# A minibinder against a thermonuclease family protein

The target is a thermonuclease family protein from the Rhizobium/Agrobacterium group.

Target sequence: MVICLVASAASAQQPKSSSSAFSVCGSGQRITCVVDGDTFWFRGEKIRIADIDTPELSPPRCERERERGLAAKQRLLDILNSGPLSFEIGAREEDRFGRKLRIVYRDRRSVGDILIAEGLARKWEGSRRSWCE

Starting binder: VNQNNQAPSPNQSPALRLVLRLLGIAYDANDRLDSAFWRNGGEESKDRRLARRIERRDAIVRRIIAILLRLSRRLQ

Computed backbone of the complex, before any changes:
Amino acid sequence: MVICLVASAASAQQPKSSSSAFSVCGSGQRITCVVDGDTFWFRGEKIRIADIDTPELSPPRCERERERGLAAKQRLLDILNSGPLSFEIGAREEDRFGRKLRIVYRDRRSVGDILIAEGLARKWEGSRRSWCE
Amino acid sequence: VNQNNQAPSPNQSPALRLVLRLLGIAYDANDRLDSAFWRNGGEESKDRRLARRIERRDAIVRRIIAILLRLSRRLQ
């Protein structure tokens, strides 16, 4: 059972041990690290942000996609480390790859919406749009 | 010792270092398969044969990751 941890009135500050531990994923074991602008590991589970698409880094298809994807990845890392997180199950609990599909919030603001507003993500609408034009 | 994201280091046994390197390779393969899945249209893909092929390969990679994680715990 996935427990949605909501901020309670008793929680006056963000949990330090959970919200400030993200790094960029490297070689070796992945526990809490960012893969790209829409995909990260949290406590040993791979999570995809359900409502967005960001440029691909594995591999990128062109230089523009690489540059935009690296910017989105860094921005996601900064957002995830900047405040308390909460998760909501998206249209389904998991994709067929076993990734958890979540709408991710930082301080009650959708992380996906932040990335879209900054031009680093697009709303996922079921169809592909090239980042290379 | 990195308690969050364990990377290979010279202070570890040769067996543990190898397992962590293999784990990195397997995670990279998982990332590439995820990228291919989304390039093919994700859950809404019209090319169902390619989507199934990607899923099958990723299932194998995820099993390898699970085995390597168990080995790494035993070697620590």

All structures and binding effects here are computed, not measured.

## The first helix and its neighbours

The first mutant changes binder A to L at position 7, D to K at 31 and L to K at 33, and is predicted to lower affinity sharply. Binder D31 forms salt bridges with target R30 and K46, so lysine there plausibly turns attraction into repulsion. The mutant cannot be placed reliably enough to check this, and the starting design stays.

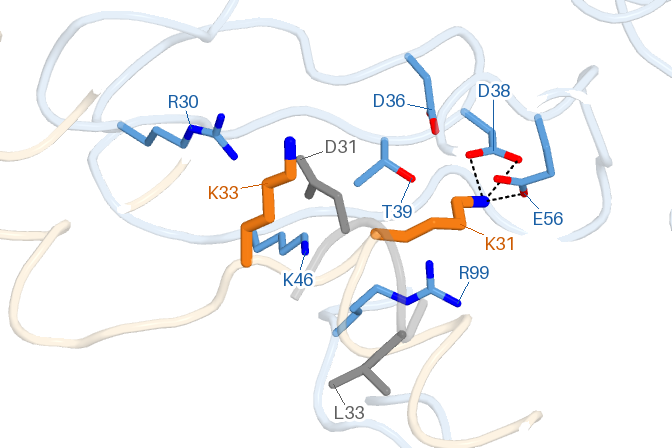
D to K at 31 and L to K at 33 near target R30 and K46, with old side chains gray, new ones orange and target residues blue. The close-ups each come from a single predicted structure, whose polar contacts are dashed; the description keeps to bonds found in a majority of the models.

With E to T at position 44, E to P at 55 and D to E at 58, predicted binding goes down. Binder T44 gains a hydrogen bond to the target's G126 backbone, but position 55 loses its salt bridge to target R96, and positions 54 and 58 stop packing against target F97. Proline may also distort the second helix.

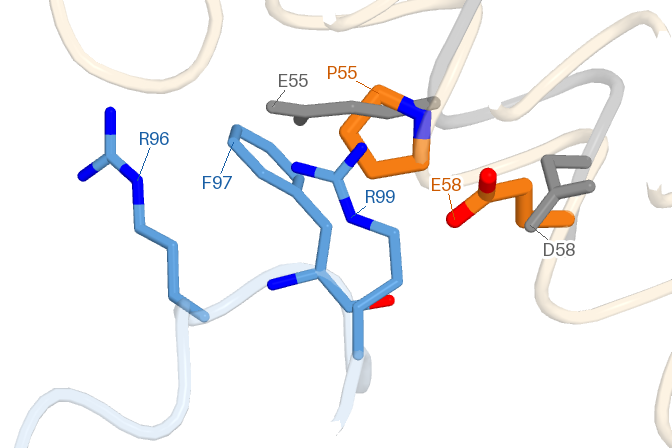
E to P at 55 and D to E at 58, with target R96, F97 and R99.

Changing N to Y at position 5, P to K at 8 and L to Q at 20 likely leaves the modelled interface about as good. Binder positions 5, 6 and 8 release the target, while binder Q20 hydrogen-bonds to the backbone of target G28 and Q29, perhaps compensating. The mutations are not kept.

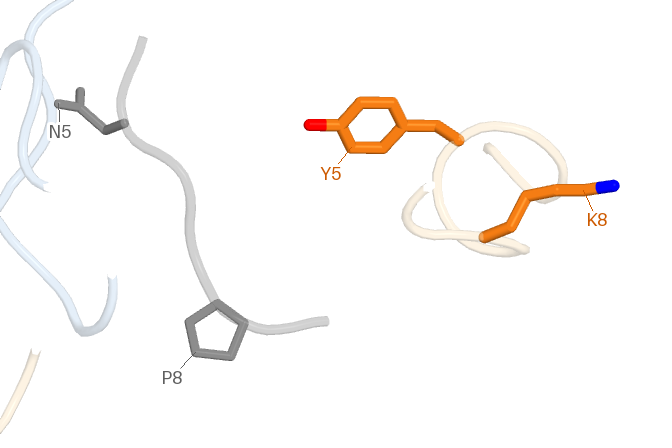
N to Y at 5 and P to K at 8, with the old binder laid onto the new pose.

The mutant with Y to D at position 27, F to D at 37 and G to E at 42 is predicted to lose much affinity. It has no dependable pose, but two aromatic rings are gone: binder Y27 lay against target G28, Q29, R30 and W41, and binder F37 against target F97. Aspartate probably replaces neither surface.

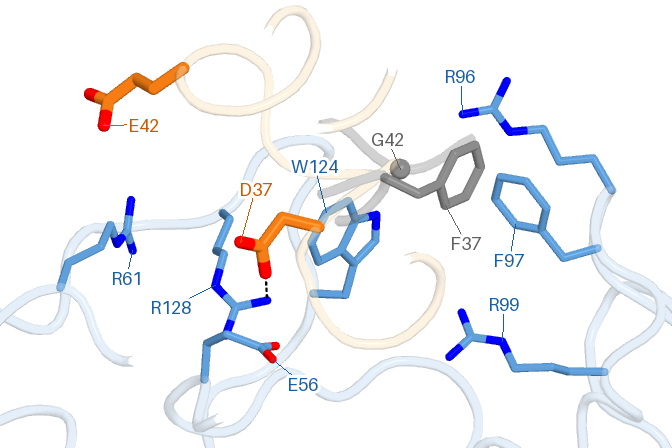
F to D at 37 and G to E at 42, with target F97 and W124.

After Y to S at position 27, D to Y at 34 and R to Q at 39, computed binding falls. The pose shifts, and binder S27 trades most of the ring's packing for hydrogen bonds to target R30, W41 and K46. Binder Y34 rests on target F97 and R99 but cannot keep aspartate's salt bridges to target K46 and R99. The new contacts apparently do not repay the losses.

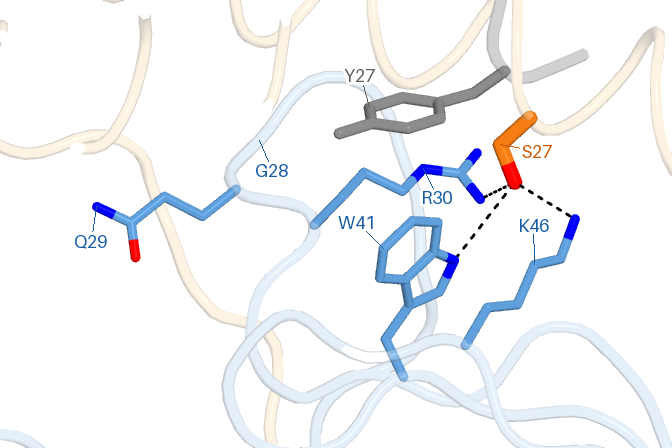
Y to S at 27, with target R30, W41 and K46.

## Contacts along both helices

With Q to H at position 6, E to I at 55 and R to M at 62, the modelled interface is likely on a par with the best design so far. Binder I55 still lies against target R96 and F97, without the salt bridge, while binder H6 and M62 make no lasting contact. The lost polar bonds look dispensable here, though the mutant is not adopted.

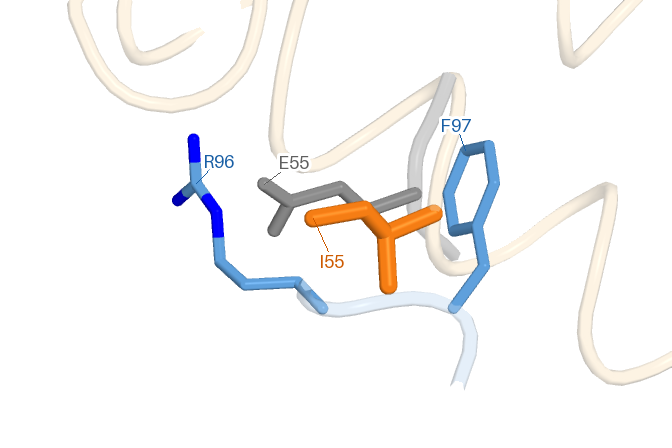
E to I at 55, with target R96 and F97.

Changing D to P at position 28, R to Y at 32 and Q to L at 76 is predicted to weaken affinity greatly. Binder D28 paired with target R30, and binder R32 leaned on target S58. No trustworthy pose emerges; proline removes that charge and may kink the first helix.

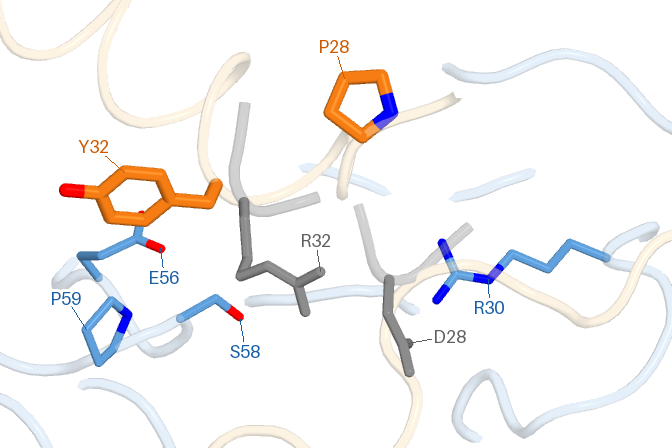
R to Y at 32 and D to P at 28, with target R30 and S58.

For N to Y at position 30, I to F at 54 and L to S at 69, expected binding drops. Binder Y30 settles against target W41 and K46, but binder Y27 and D28 lose their polar bonds to target R30, suggesting that the added ring disturbs its neighbours. The shorter binder S69 only grazes target Q29.

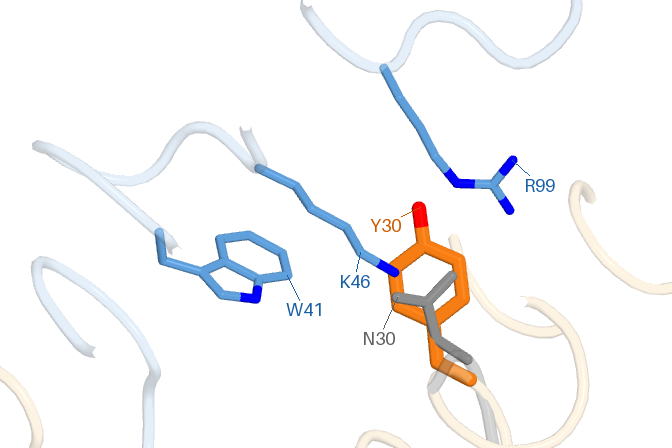
N to Y at 30, with target W41, K46 and R99.

With Q to S at position 6, P to Q at 8 and D to E at 31, the modelled interface is likely far worse. Binder E31 keeps the salt bridge to target R30 but loses target K46, so length may matter as well as charge. The binder's N-terminal loop also sheds contacts, so position 31 cannot take all the blame.

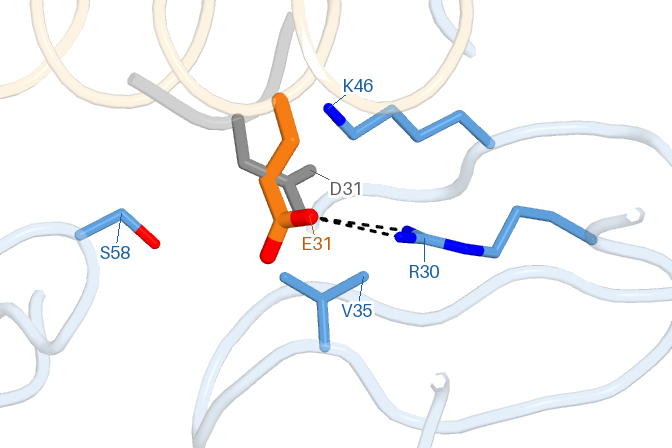
D to E at 31, with target R30, V35 and K46.

## Around the target's G26 to R30 loop

The mutant carrying Y to F at position 27, E to K at 44 and D to A at 58 has much lower predicted affinity. Phenylalanine lacks the hydroxyl with which binder Y27 presumably bonds to the target's R30 backbone. Without a reliable pose, that explanation remains tentative.

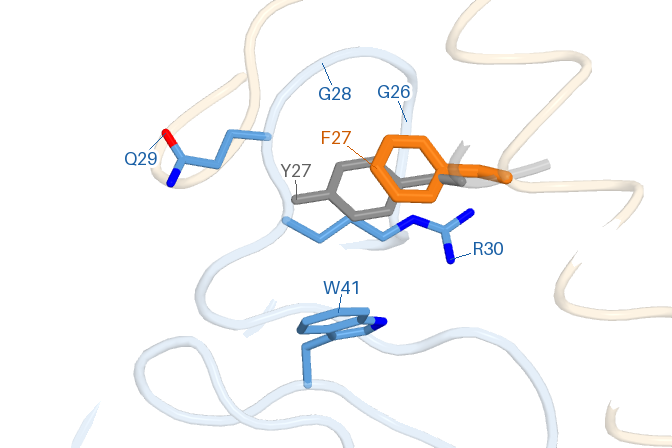
Y to F at 27, with target G28, Q29, R30 and W41.

With A to E at position 7, F to Y at 37 and E to K at 44, predicted binding rises, and all three are carried forward. Where alanine hardly reached the target, binder E7 rests on target G26 and hydrogen-bonds to target S27 and the backbone of S27 and G28. A carboxylate suits such exposed hydroxyl and amide groups, making it the likeliest contributor, although it is not tested alone. Binder Y37 keeps a ring against target F97, and binder K44 stays peripheral.

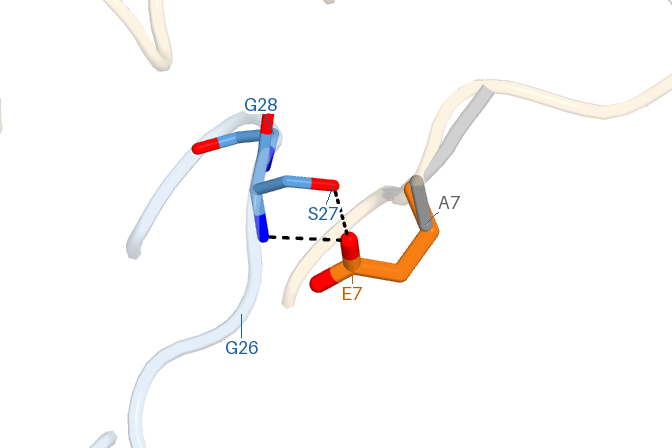
A to E at 7, with target G26, S27 and G28.

After Q to F at position 3, R to Q at 21 and L to I at 33, the modelled interface is likely much poorer than in the best design so far. All three original residues only brush the target, and the mutant has no credible pose, so the contacts do not explain the loss.

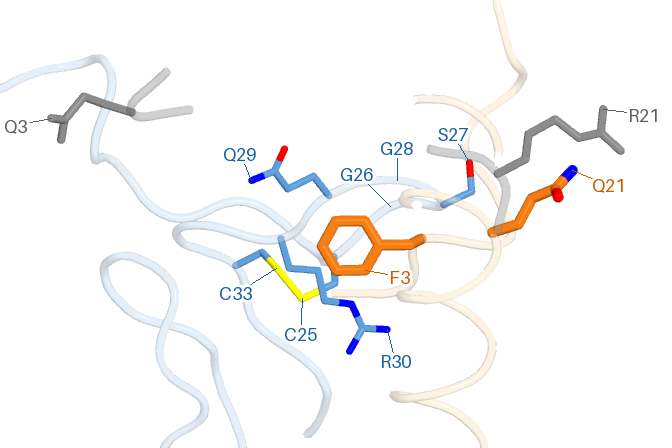
Q to F at 3 and R to Q at 21, laid onto the earlier design's pose, with target S27, G28 and Q29.

## Around target F97 and R99

Changing E to Y at position 7, L to I at 33 and D to E at 34 is predicted to cut affinity steeply. Binder E34 retains the salt bridges to target K46 and R99, and position 33 remains marginal. The visible damage is in the binder's loop, where Y7 loses glutamate's contacts and N5 its hydrogen bonds, which fits a useful role for E7.

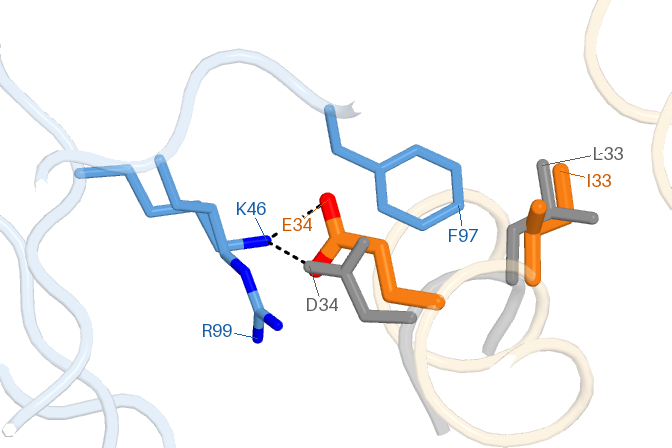
D to E at 34 and L to I at 33, with target K46, F97 and R99.

With L to K at position 33, D to G at 58 and L to S at 69, computed binding falls a long way. Binder D58 sat against target F97, and binder L69 against target Q29. Glycine may loosen the second helix, and losing both leucines may weaken the fold, but no dependable pose supports either idea.

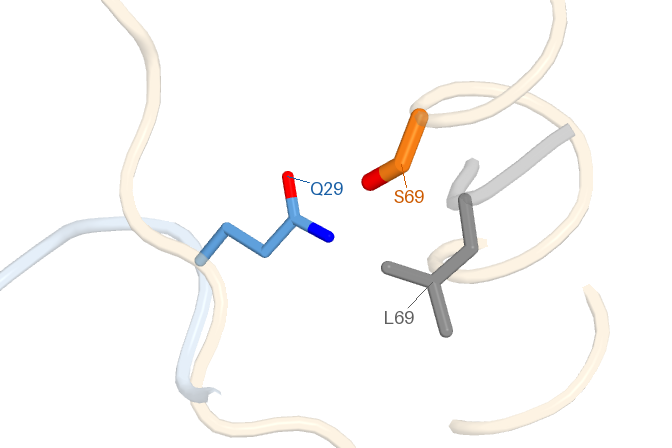
L to S at 69, laid onto the earlier design's pose, with target Q29.

For W to D at position 38, D to A at 58 and L to R at 69, the modelled interface is likely better, and all three are kept. Binder D38 exchanges tryptophan's packing against target R99 and W124 for salt bridges to target R48 and R99, which may outweigh repulsion from the target's own D38 and E56. Binder A58 still touches target F97, now joined by binder N30 and L33, and binder R69 hydrogen-bonds to the target's R30 backbone. Binder D28 and D31 lose salt bridges to target R30 and K46, respectively. No single mutation can be credited.

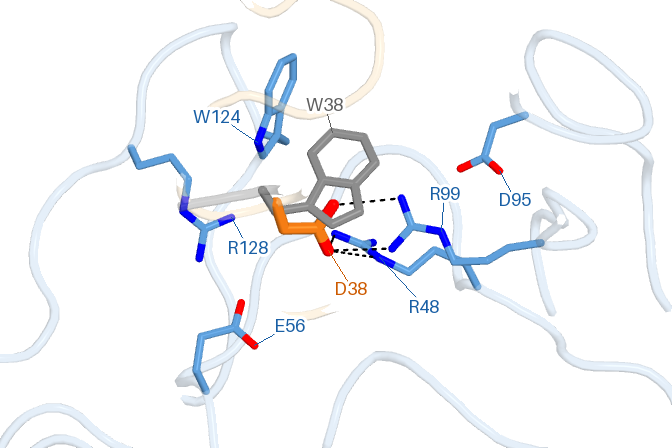
W to D at 38, with target R48, E56, R99 and W124.

The mutant with Y to N at position 27, D to W at 38 and A to Q at 58 is predicted to lower affinity. Tryptophan returns to target W124 at the cost of the salt bridges to target R48 and R99. Binder N27 covers less than tyrosine did, and binder positions 30, 33 and 58 leave target F97. Any of these could contribute.

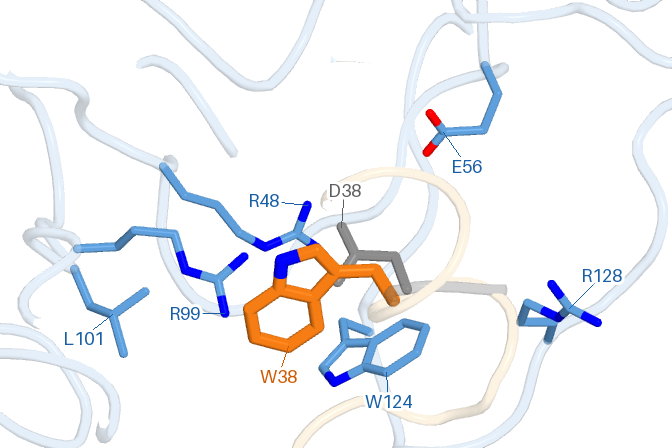
D to W at 38, with target R48, R99, L101 and W124.

With P to A at position 8, L to I at 23 and R to K at 62, expected binding declines. Binder I23 still meets target Q29, while binder K62 swaps arginine's hydrogen bond to the target's F97 backbone for a salt bridge to target E94. Binder E7 and R69 also lose bonds to the backbone of target G28 and R30, so the cost may lie away from the mutations.

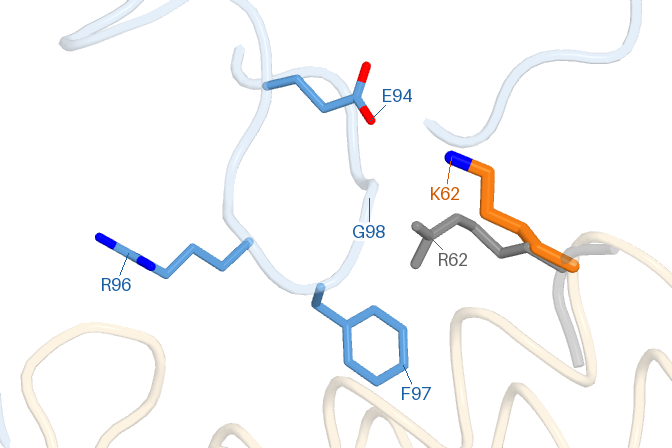
R to K at 62, with target E94, F97 and G98.

## The whole interface

The best design overall is predicted to bind far better than the start, with a confidently modelled interface. It carries A to E at position 7, F to Y at 37, W to D at 38, E to K at 44, D to A at 58 and L to R at 69.

Final binder: VNQNNQEPSPNQSPALRLVLRLLGIAYDANDRLDSAYDRNGGEKSKDRRLARRIERRAAIVRRIIAILRRLSRRLQ

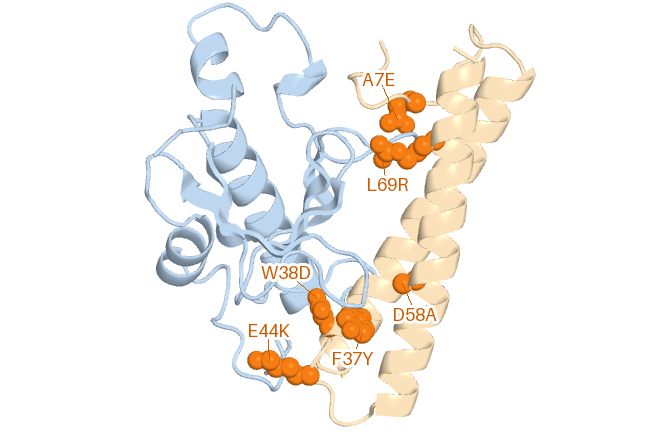
The final complex, with the target pale blue, the binder pale orange and side chains that differ from the start as orange spheres.

Because the mutations come in groups, each preference is an inference. At the target's G26 to R30 loop, the predictions favor a hydrogen-bonding glutamate at binder position 7, tyrosine at 27 for both ring and hydroxyl, and arginine at 69 to reach the backbone. Facing the target's basic R30, K46, R48 and R99, they favor short acidic side chains at binder positions 31, 34 and 38. Around target F97, they favor leucine at binder position 33, an aromatic ring at 37 and a small, helix-friendly alanine at 58.

They disfavor replacing binder Y27 or L33, reversing or lengthening the charged side chain at 31, and introducing proline or glycine at the helical contacts.